# Mutating a minibinder against HycI

The target was the archaeal hydrogenase maturation peptidase HycI.

Target sequence: MKDLRSWFTGVKRAVIVGVGNPIRRDDNVGIEIVRRLRGKVPRFVLLIESETVPENFLQDIVEFKPTHTLVIDAAMMGLKAGEVRLLESEEIGGYSISTHSLPLRIFMEYIGKNTSSKVALLAIQPEDVRFGEGLTTRLAKVSREIADTLQRILSNKK

Starting minibinder sequence: GNYDDVFELAEKVKNKSRKKELKELIKEAVDLIKNSNKEEEIKKLEKMIKELKDLYKKVKDEIEKEVIMSLILLLKFQILDIKRSN

This is the structural model for those sequences.
């Protein structure tokens, strides 16, 4: 995985978009990470809980004029459950990512074209995406670790 | 580009009737996007988005959903581009 801290180098305005489905277990991991960050990040960070409709927030993102836009989503990458990859839009085509990969790539490409923002996907391999609420134990732990890492990176000490 | 990628995805749809419908919708969306460059034309883009959202609610297949959502995004991009061009 690329170093998430180094990817945020030079951050001045960040957007974090959590994508997921609240009734599909680990498919909600992106939303849970964003929810955990609420009240814990500086004002230069815009947090979006997009659920399954990130396109509804497109204008808000562009108007925010981010330097960095991170999309967080569960992705079936053929990896061990809980593994994480940081992917830029051109790298998404190199993985066999199930559900939503084309719309998500199109979404990320539009943001990159229409803002000065760097754009990346933080893809998390789920364990269980069947109908039901709540993350698996493994994905709940991963979500906490990622949220804590993002909080530390984005907390401005300058 | 993106239109070709959406069309290639539609080719993977197994239901023959739905595949044909989605291919026609792709052609209609592309034509509408290319011919809608002014603020007065936003309503035509919004009308097609509404039709696609209604279809999205009815379909169950994940590939079909991906095609429909991709078209909704492309139409929304054109609306934003028109508004930002003033």

All structures and outcomes here were computed rather than measured, with each design judged at its predicted binding interface.

Design 1. The mutations N2H and E66N left the ranking about level with the starting design, which remained the running best. In binder helix 1, His2 kept Asn2's contact with target Ile106 and added a hydrogen bond to target Glu109. In helix 4, Asn66 still lay against target Pro103 but traded packing on His100 for a hydrogen bond to the backbone of Thr99. Elsewhere, binder Val6 reached target Leu102, while binder Asp81 lost its hydrogen bond to target Tyr110. The gains and losses may have cancelled.

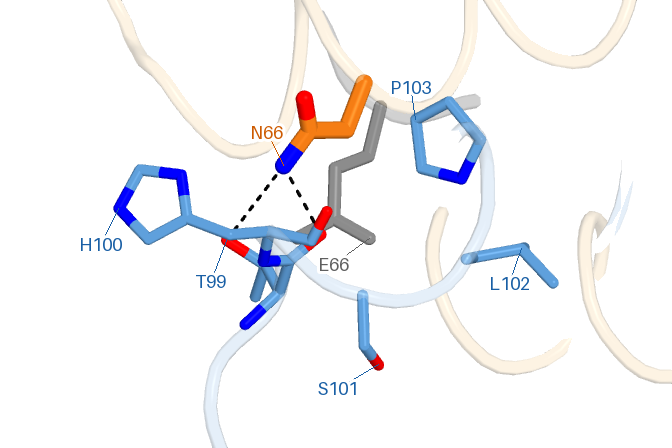
E66N is shown beside target Thr99, His100 and Pro103, with the old side chain gray, the new one orange and target residues blue. Here and below, any dashes link polar atoms that lie close in one sampled model; only those that persist from model to model count as bonds in the text.

Design 2. With E66R and M69L, both in helix 4, the binder was predicted to bind worse than the running best. Arg66 touched target His100 and Pro103 as glutamate had, despite the reversed charge. Branched Leu69 kept methionine's contact with target Pro103 but met Val53 in place of Glu55. Binder Asn2 gained a hydrogen bond to target Glu109, but binder Leu73 left target Phe107 and binder Lys76 lost its bond to target Asn56. Helix 4 may have sat less snugly, through either mutation or both.

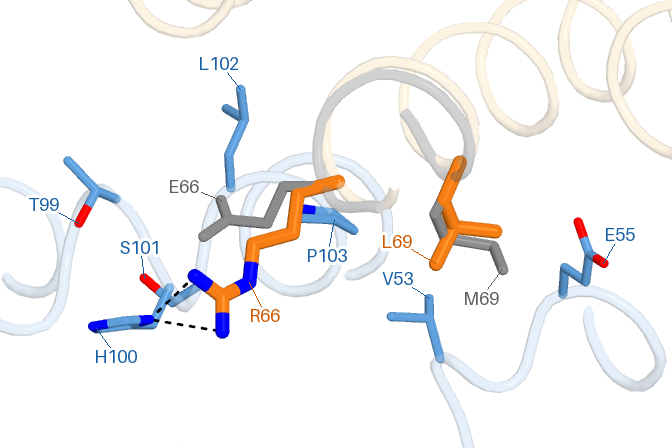
E66R and M69L are shown with target Val53, Glu55, His100 and Pro103.

Design 3. Combining N2K, S70N and R84E gave a design that ranked far lower. Previously, binder Asn2 had rested on target Ile106, binder Ser70 had grazed target Leu102, Pro103 and Ile106, and binder Arg84 had just reached target Val62. The variant could not be placed reliably on the target, so there were no new contacts to explain the drop or to single out a mutation.

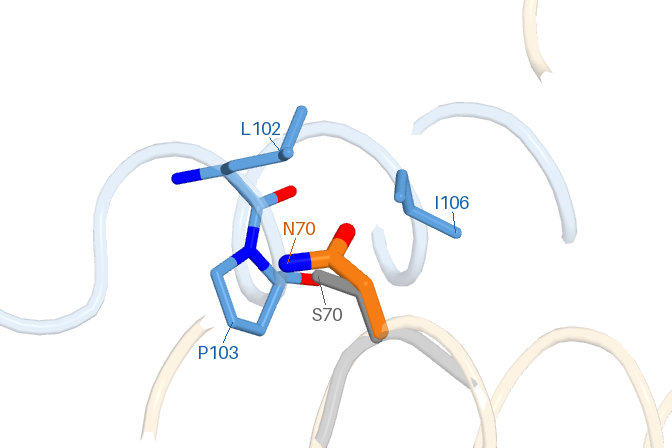
S70N is shown near target Leu102, Pro103 and Ile106, with the variant overlaid on the earlier design's pose.

Design 4. The alanine pair Y56A and L74A underperformed in silico by a wide margin. Binder position 56, in helix 3, had no lasting target contact with either side chain, and trimming binder Leu74 removed only a light touch on target Ile106. Yet contacts shifted elsewhere: binder Asn2, Asp5 and Met69 came off target Ile106, Leu102 and Glu55 respectively, while binder Asp5 and Glu66 found new packing. One or both of the large side chains may have supported the binder's own fold, and with it the placement of the interface helices.

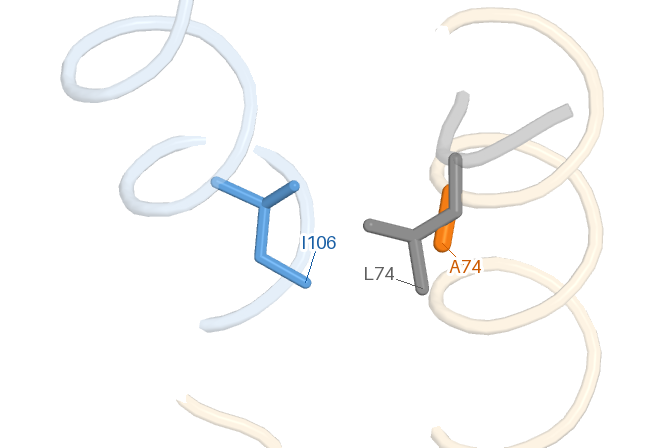
L74A is shown next to target Ile106.

Design 5. E24K, F77I and L80V together increased predicted affinity, and all three were carried into a new running best. Binder position 24, in helix 2, made no steady contact before or after. In helix 4, Phe77 had covered target Leu58, Ile106 and Tyr110, whereas Ile77 kept only Tyr110. Binder Val80 merely brushed target Leu58, Gln59 and Tyr110, where leucine had packed. Meanwhile binder Val6, Glu66 and Ser70 closed onto target Leu102, although binder Met69 left target Glu55. Less bulk at one end of the helix may have let the other end settle, but no mutation was tested alone.

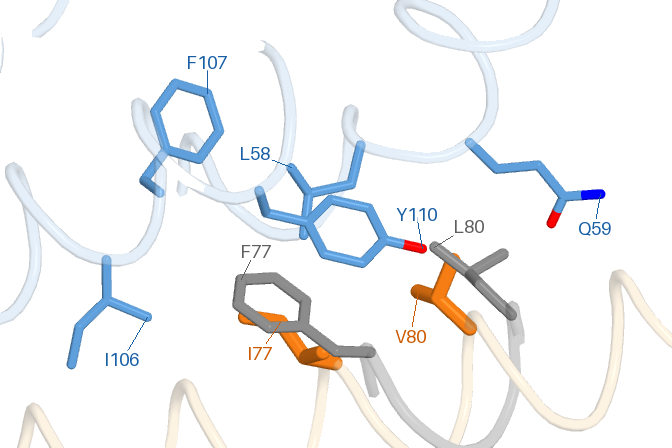
F77I and L80V are shown with target Leu58, Gln59, Ile106 and Tyr110.

Design 6. Placing tyrosines in helix 4 through K65Y and S70Y sharply decreased predicted affinity, and neither was kept. Binder Tyr65, like the lysine, had no stable target partner. Binder Tyr70 extended serine's contact with target Leu102 to include Ile106. However, binder Val6 and Glu66 lost their packing on Leu102, and Glu66 also lost a hydrogen bond to its backbone. The ring may have crowded its neighbours away, a reminder that one residue can touch more of the target while the interface as a whole suffers.

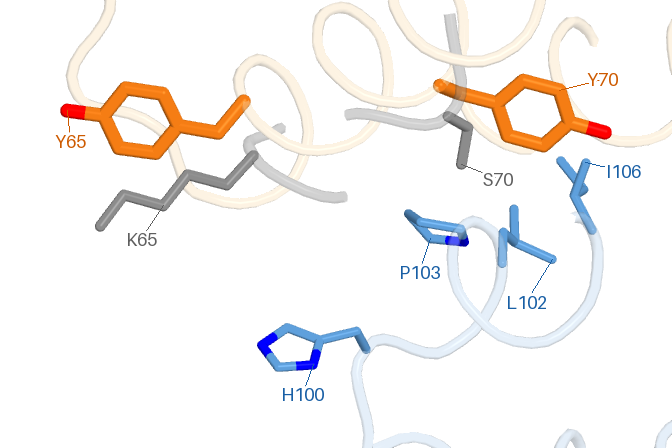
S70Y and K65Y are shown with target His100, Leu102, Pro103 and Ile106.

Design 7. M69H alone ranked higher and became the running best. Binder Met69 had leaned on target Pro103, and His69 preserved that contact while adding a hydrogen bond to target Glu55. Histidine offers both a flat ring to lay against proline and an NH group to donate to a carboxylate. The gain belonged to this mutation, probably because it suited a spot that was partly nonpolar and partly charged.

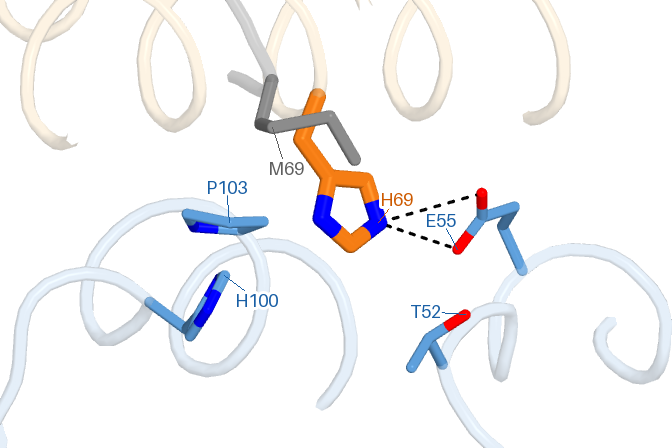
M69H is shown among target Thr52, Glu55, His100 and Pro103.

Design 8. Adding S70T and K76Q in helix 4 produced a design that outperformed the running best in silico and replaced it. Binder Thr70 sat against target Leu102 as serine had, with an extra methyl group suited to that nonpolar neighbour. Binder Gln76 stayed on target Glu55 but gave up lysine's hydrogen bond to Asn56. Binder Ile72 and Arg84 gained packing on target Glu55 and Asn114 respectively, while binder Glu66 lost its packing on target Leu102. A closer fit along the helix may have outweighed the losses, though the mutations' shares could not be separated.

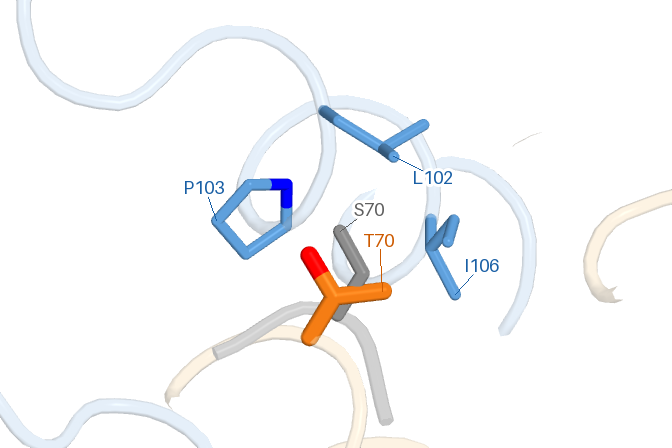
S70T is shown beside target Leu102, Pro103 and Ile106.

Design 9. The variant carrying N2Y, L9I and H69N was predicted to bind much worse. In helix 1, binder Tyr2 stayed on target Ile106 and added a hydrogen bond to Glu109, while binder Ile9 retained leucine's contact with target Leu102. Binder Asn69 lost histidine's bond to target Glu55 and only skimmed His100 and Pro103, and binder Gln76 also left Glu55. The visible losses lay in helix 4, but the helix 1 mutations could have contributed too.

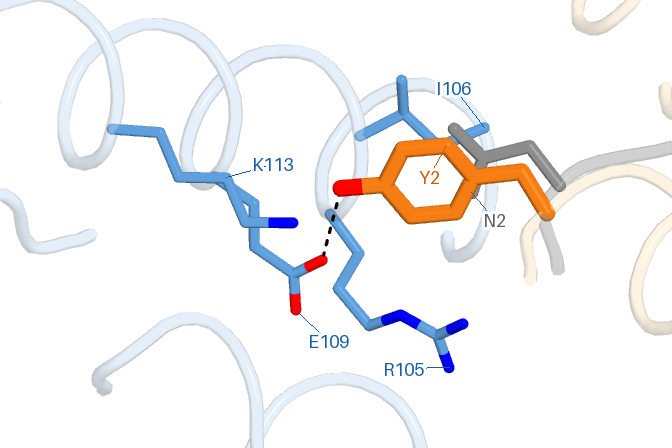
N2Y is shown with target Arg105, Ile106, Glu109 and Lys113.

Design 10. After K60T and H69E, predicted affinity was essentially unchanged, so design 8 stayed the running best. Binder position 60, in a loop, had no persistent target contact in either form. Binder Glu69 gave up the hydrogen bond to target Glu55 but formed one with His100, packing against both that residue and Pro103. One polar partner apparently stood in for another.

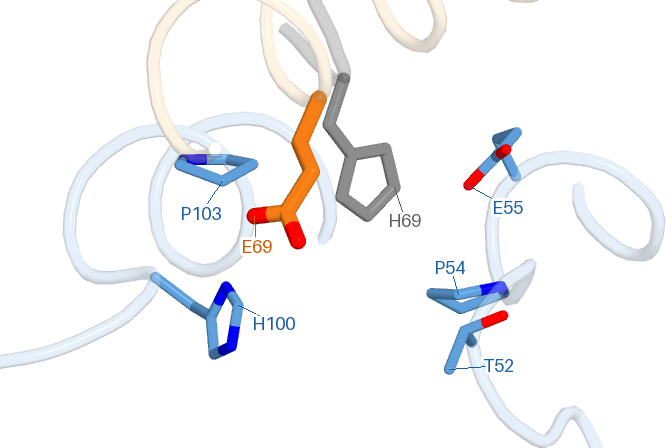
H69E is shown with target Glu55, His100 and Pro103.

Design 11. Tested by itself, H69N ranked lower than the running best. Binder Asn69 still met target Pro103 but made no hydrogen bond to Glu55, perhaps because it was too short. New interactions elsewhere did not compensate: binder Lys53 and Lys83 hydrogen-bonded to target Asn56 and Gln59, and binder Glu62 formed a salt bridge with target Arg24. The drop was smaller than in design 9, suggesting that N2Y, L9I or both had added to the cost there.

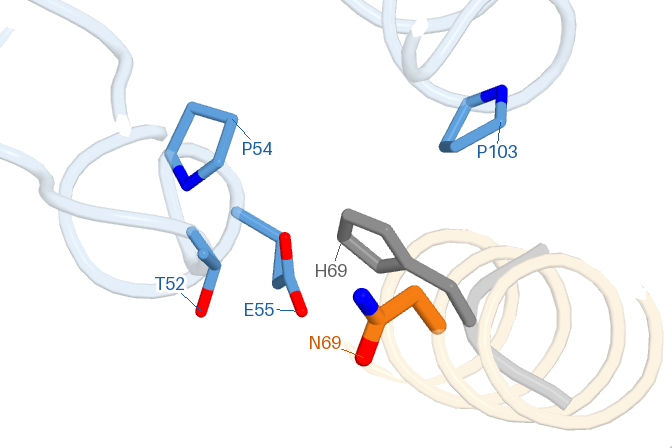
H69N is shown near target Thr52, Pro54, Glu55 and Pro103.

Design 12. V6Y in helix 1 and D81I in helix 4 brought a large decrease in predicted affinity. Binder Tyr6 pressed on target Leu102, which valine had only grazed in the running best. Binder Asp81 had both packed against and hydrogen-bonded to target Tyr110, whereas Ile81, whose side chain cannot form hydrogen bonds, scarcely reached it. Binder Asn2, Ile72 and Arg84 also lost their packing on target Ile106, Glu55 and Asn114 respectively. Extra bulk near Leu102, the missing polar anchor or both may have unsettled the interface.

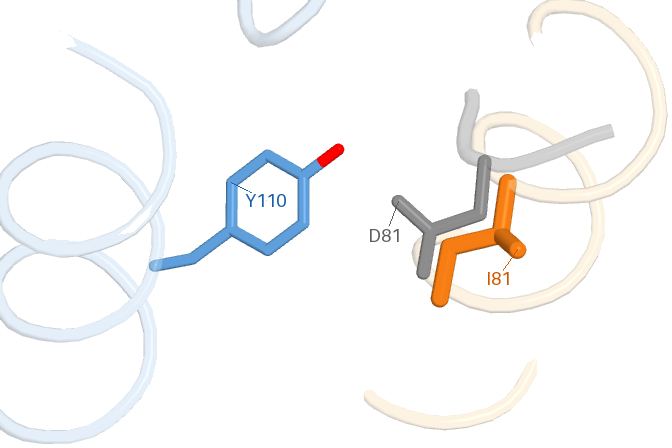
D81I is shown next to target Tyr110.

Design 13. The helix 4 pair I72V and Q76D underperformed in silico. Binder Ile72 and Gln76 had both rested against target Glu55. The shorter Val72 hardly touched it, and Asp76 put a negative charge close to its carboxylate. Lost packing and charge repulsion were both plausible causes.

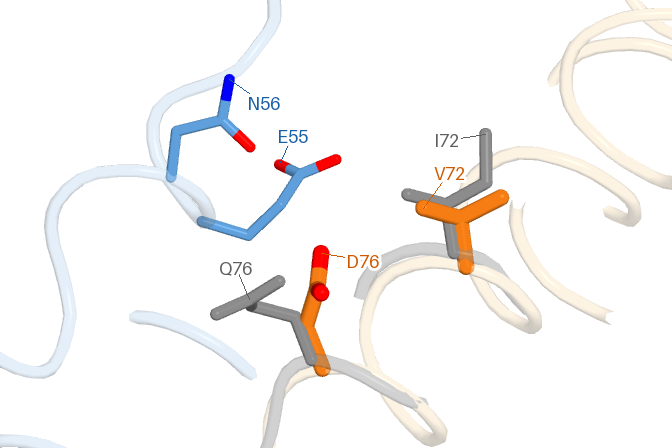
Q76D and I72V are shown with target Glu55 and Asn56.

Design 14. When H69S was paired with Q76M, the design was predicted to bind worse. Binder Ser69 kept both the hydrogen bond to target Glu55 and the contact with Pro103, while binder Met76 lay on target Asn56 instead of Glu55. Keeping that hydrogen bond was therefore not enough. Serine may have filled the space less well than histidine, or the loss of glutamine's contact may have mattered.

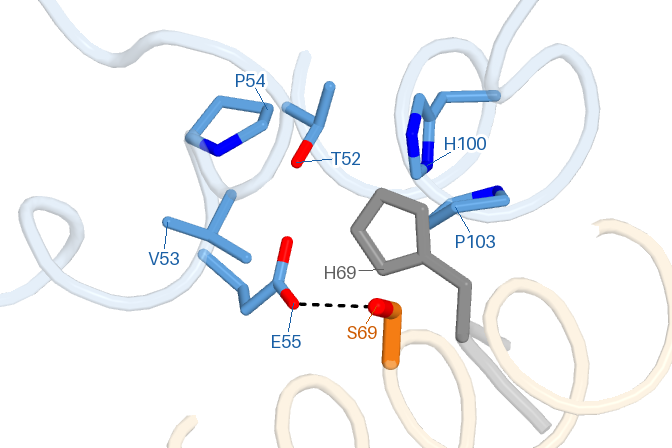
H69S is shown among target Thr52, Glu55, His100 and Pro103.

Design 15. H69M and V80L, which restored two starting residues, ranked lower than the running best. Binder Met69 touched target Val53 and lost histidine's interactions with Glu55 and Pro103. Binder Val80 had by now been packing on target Gln59 and Tyr110, and Leu80 added Leu58. Binder Ile77 also reached Leu58, but binder Arg84 left target Val62. The outcome agreed with the preference for histidine over methionine in design 7, leaving the separate effect of V80L unknown.

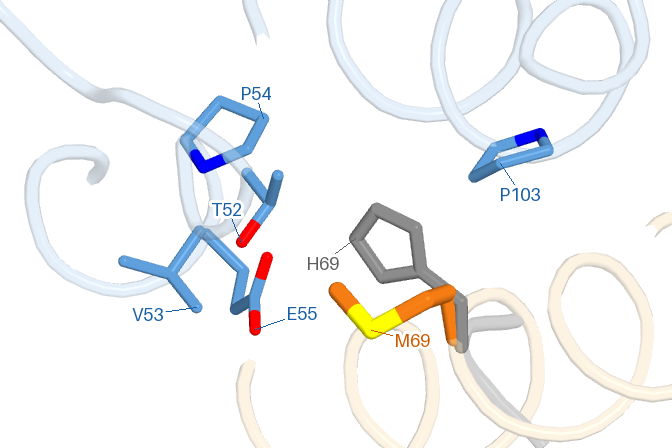
H69M is shown with target Val53, Glu55 and Pro103.

The overall best was design 8, which carried E24K, M69H, S70T, K76Q, F77I and L80V. It ranked far higher than the starting design, and its interface was predicted with confidence.

Final minibinder sequence: GNYDDVFELAEKVKNKSRKKELKKLIKEAVDLIKNSNKEEEIKKLEKMIKELKDLYKKVKDEIEKEVIHTLILLLQIQIVDIKRSN

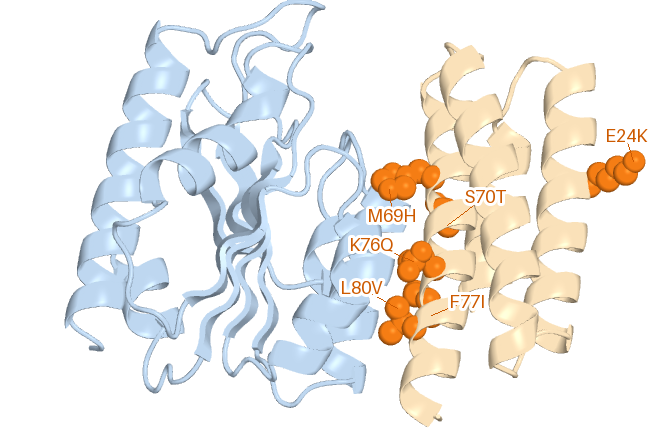
The whole final complex is shown with the target pale blue, the binder pale orange and the side chains that differ from the start as orange spheres.

Taken together, the predictions favored a binder whose helix 4 carried most of the interface. At its centre, binder Leu73, Leu74 and Ile77 laid nonpolar side chains across target Pro103, Ile106, Phe107 and Tyr110. Helix 1 helped, with binder Asn2 on target Ile106, binder Leu9 on target Leu102 and a salt bridge from binder Asp5 to target Arg105. Modest side chains appeared in the best design at binder positions 70, 77 and 80, namely threonine, isoleucine and valine, although each arrived alongside other mutations.

Around that centre, the predictions favored polar side chains that could also pack. The clearest case was binder position 69, where histidine lay on target Pro103 and bonded to Glu55, and a design with glutamate bonded to target His100 did about as well. Uncharged binder Ile72 and Gln76 flanked target Glu55. Binder Glu66 held the backbone of target Leu102, while at the other end binder Asp81 and Arg84 bonded to target Tyr110, with Arg84 also reaching target Asn114.

The predictions disfavored asparagine or methionine in place of binder His69. With less certainty, because the mutations came in groups, they also argued against tyrosine at binder positions 6 and 70, a negative charge at 76, loss of the polar anchor at 81, and cutting binder Tyr56 and Leu74 back to alanine.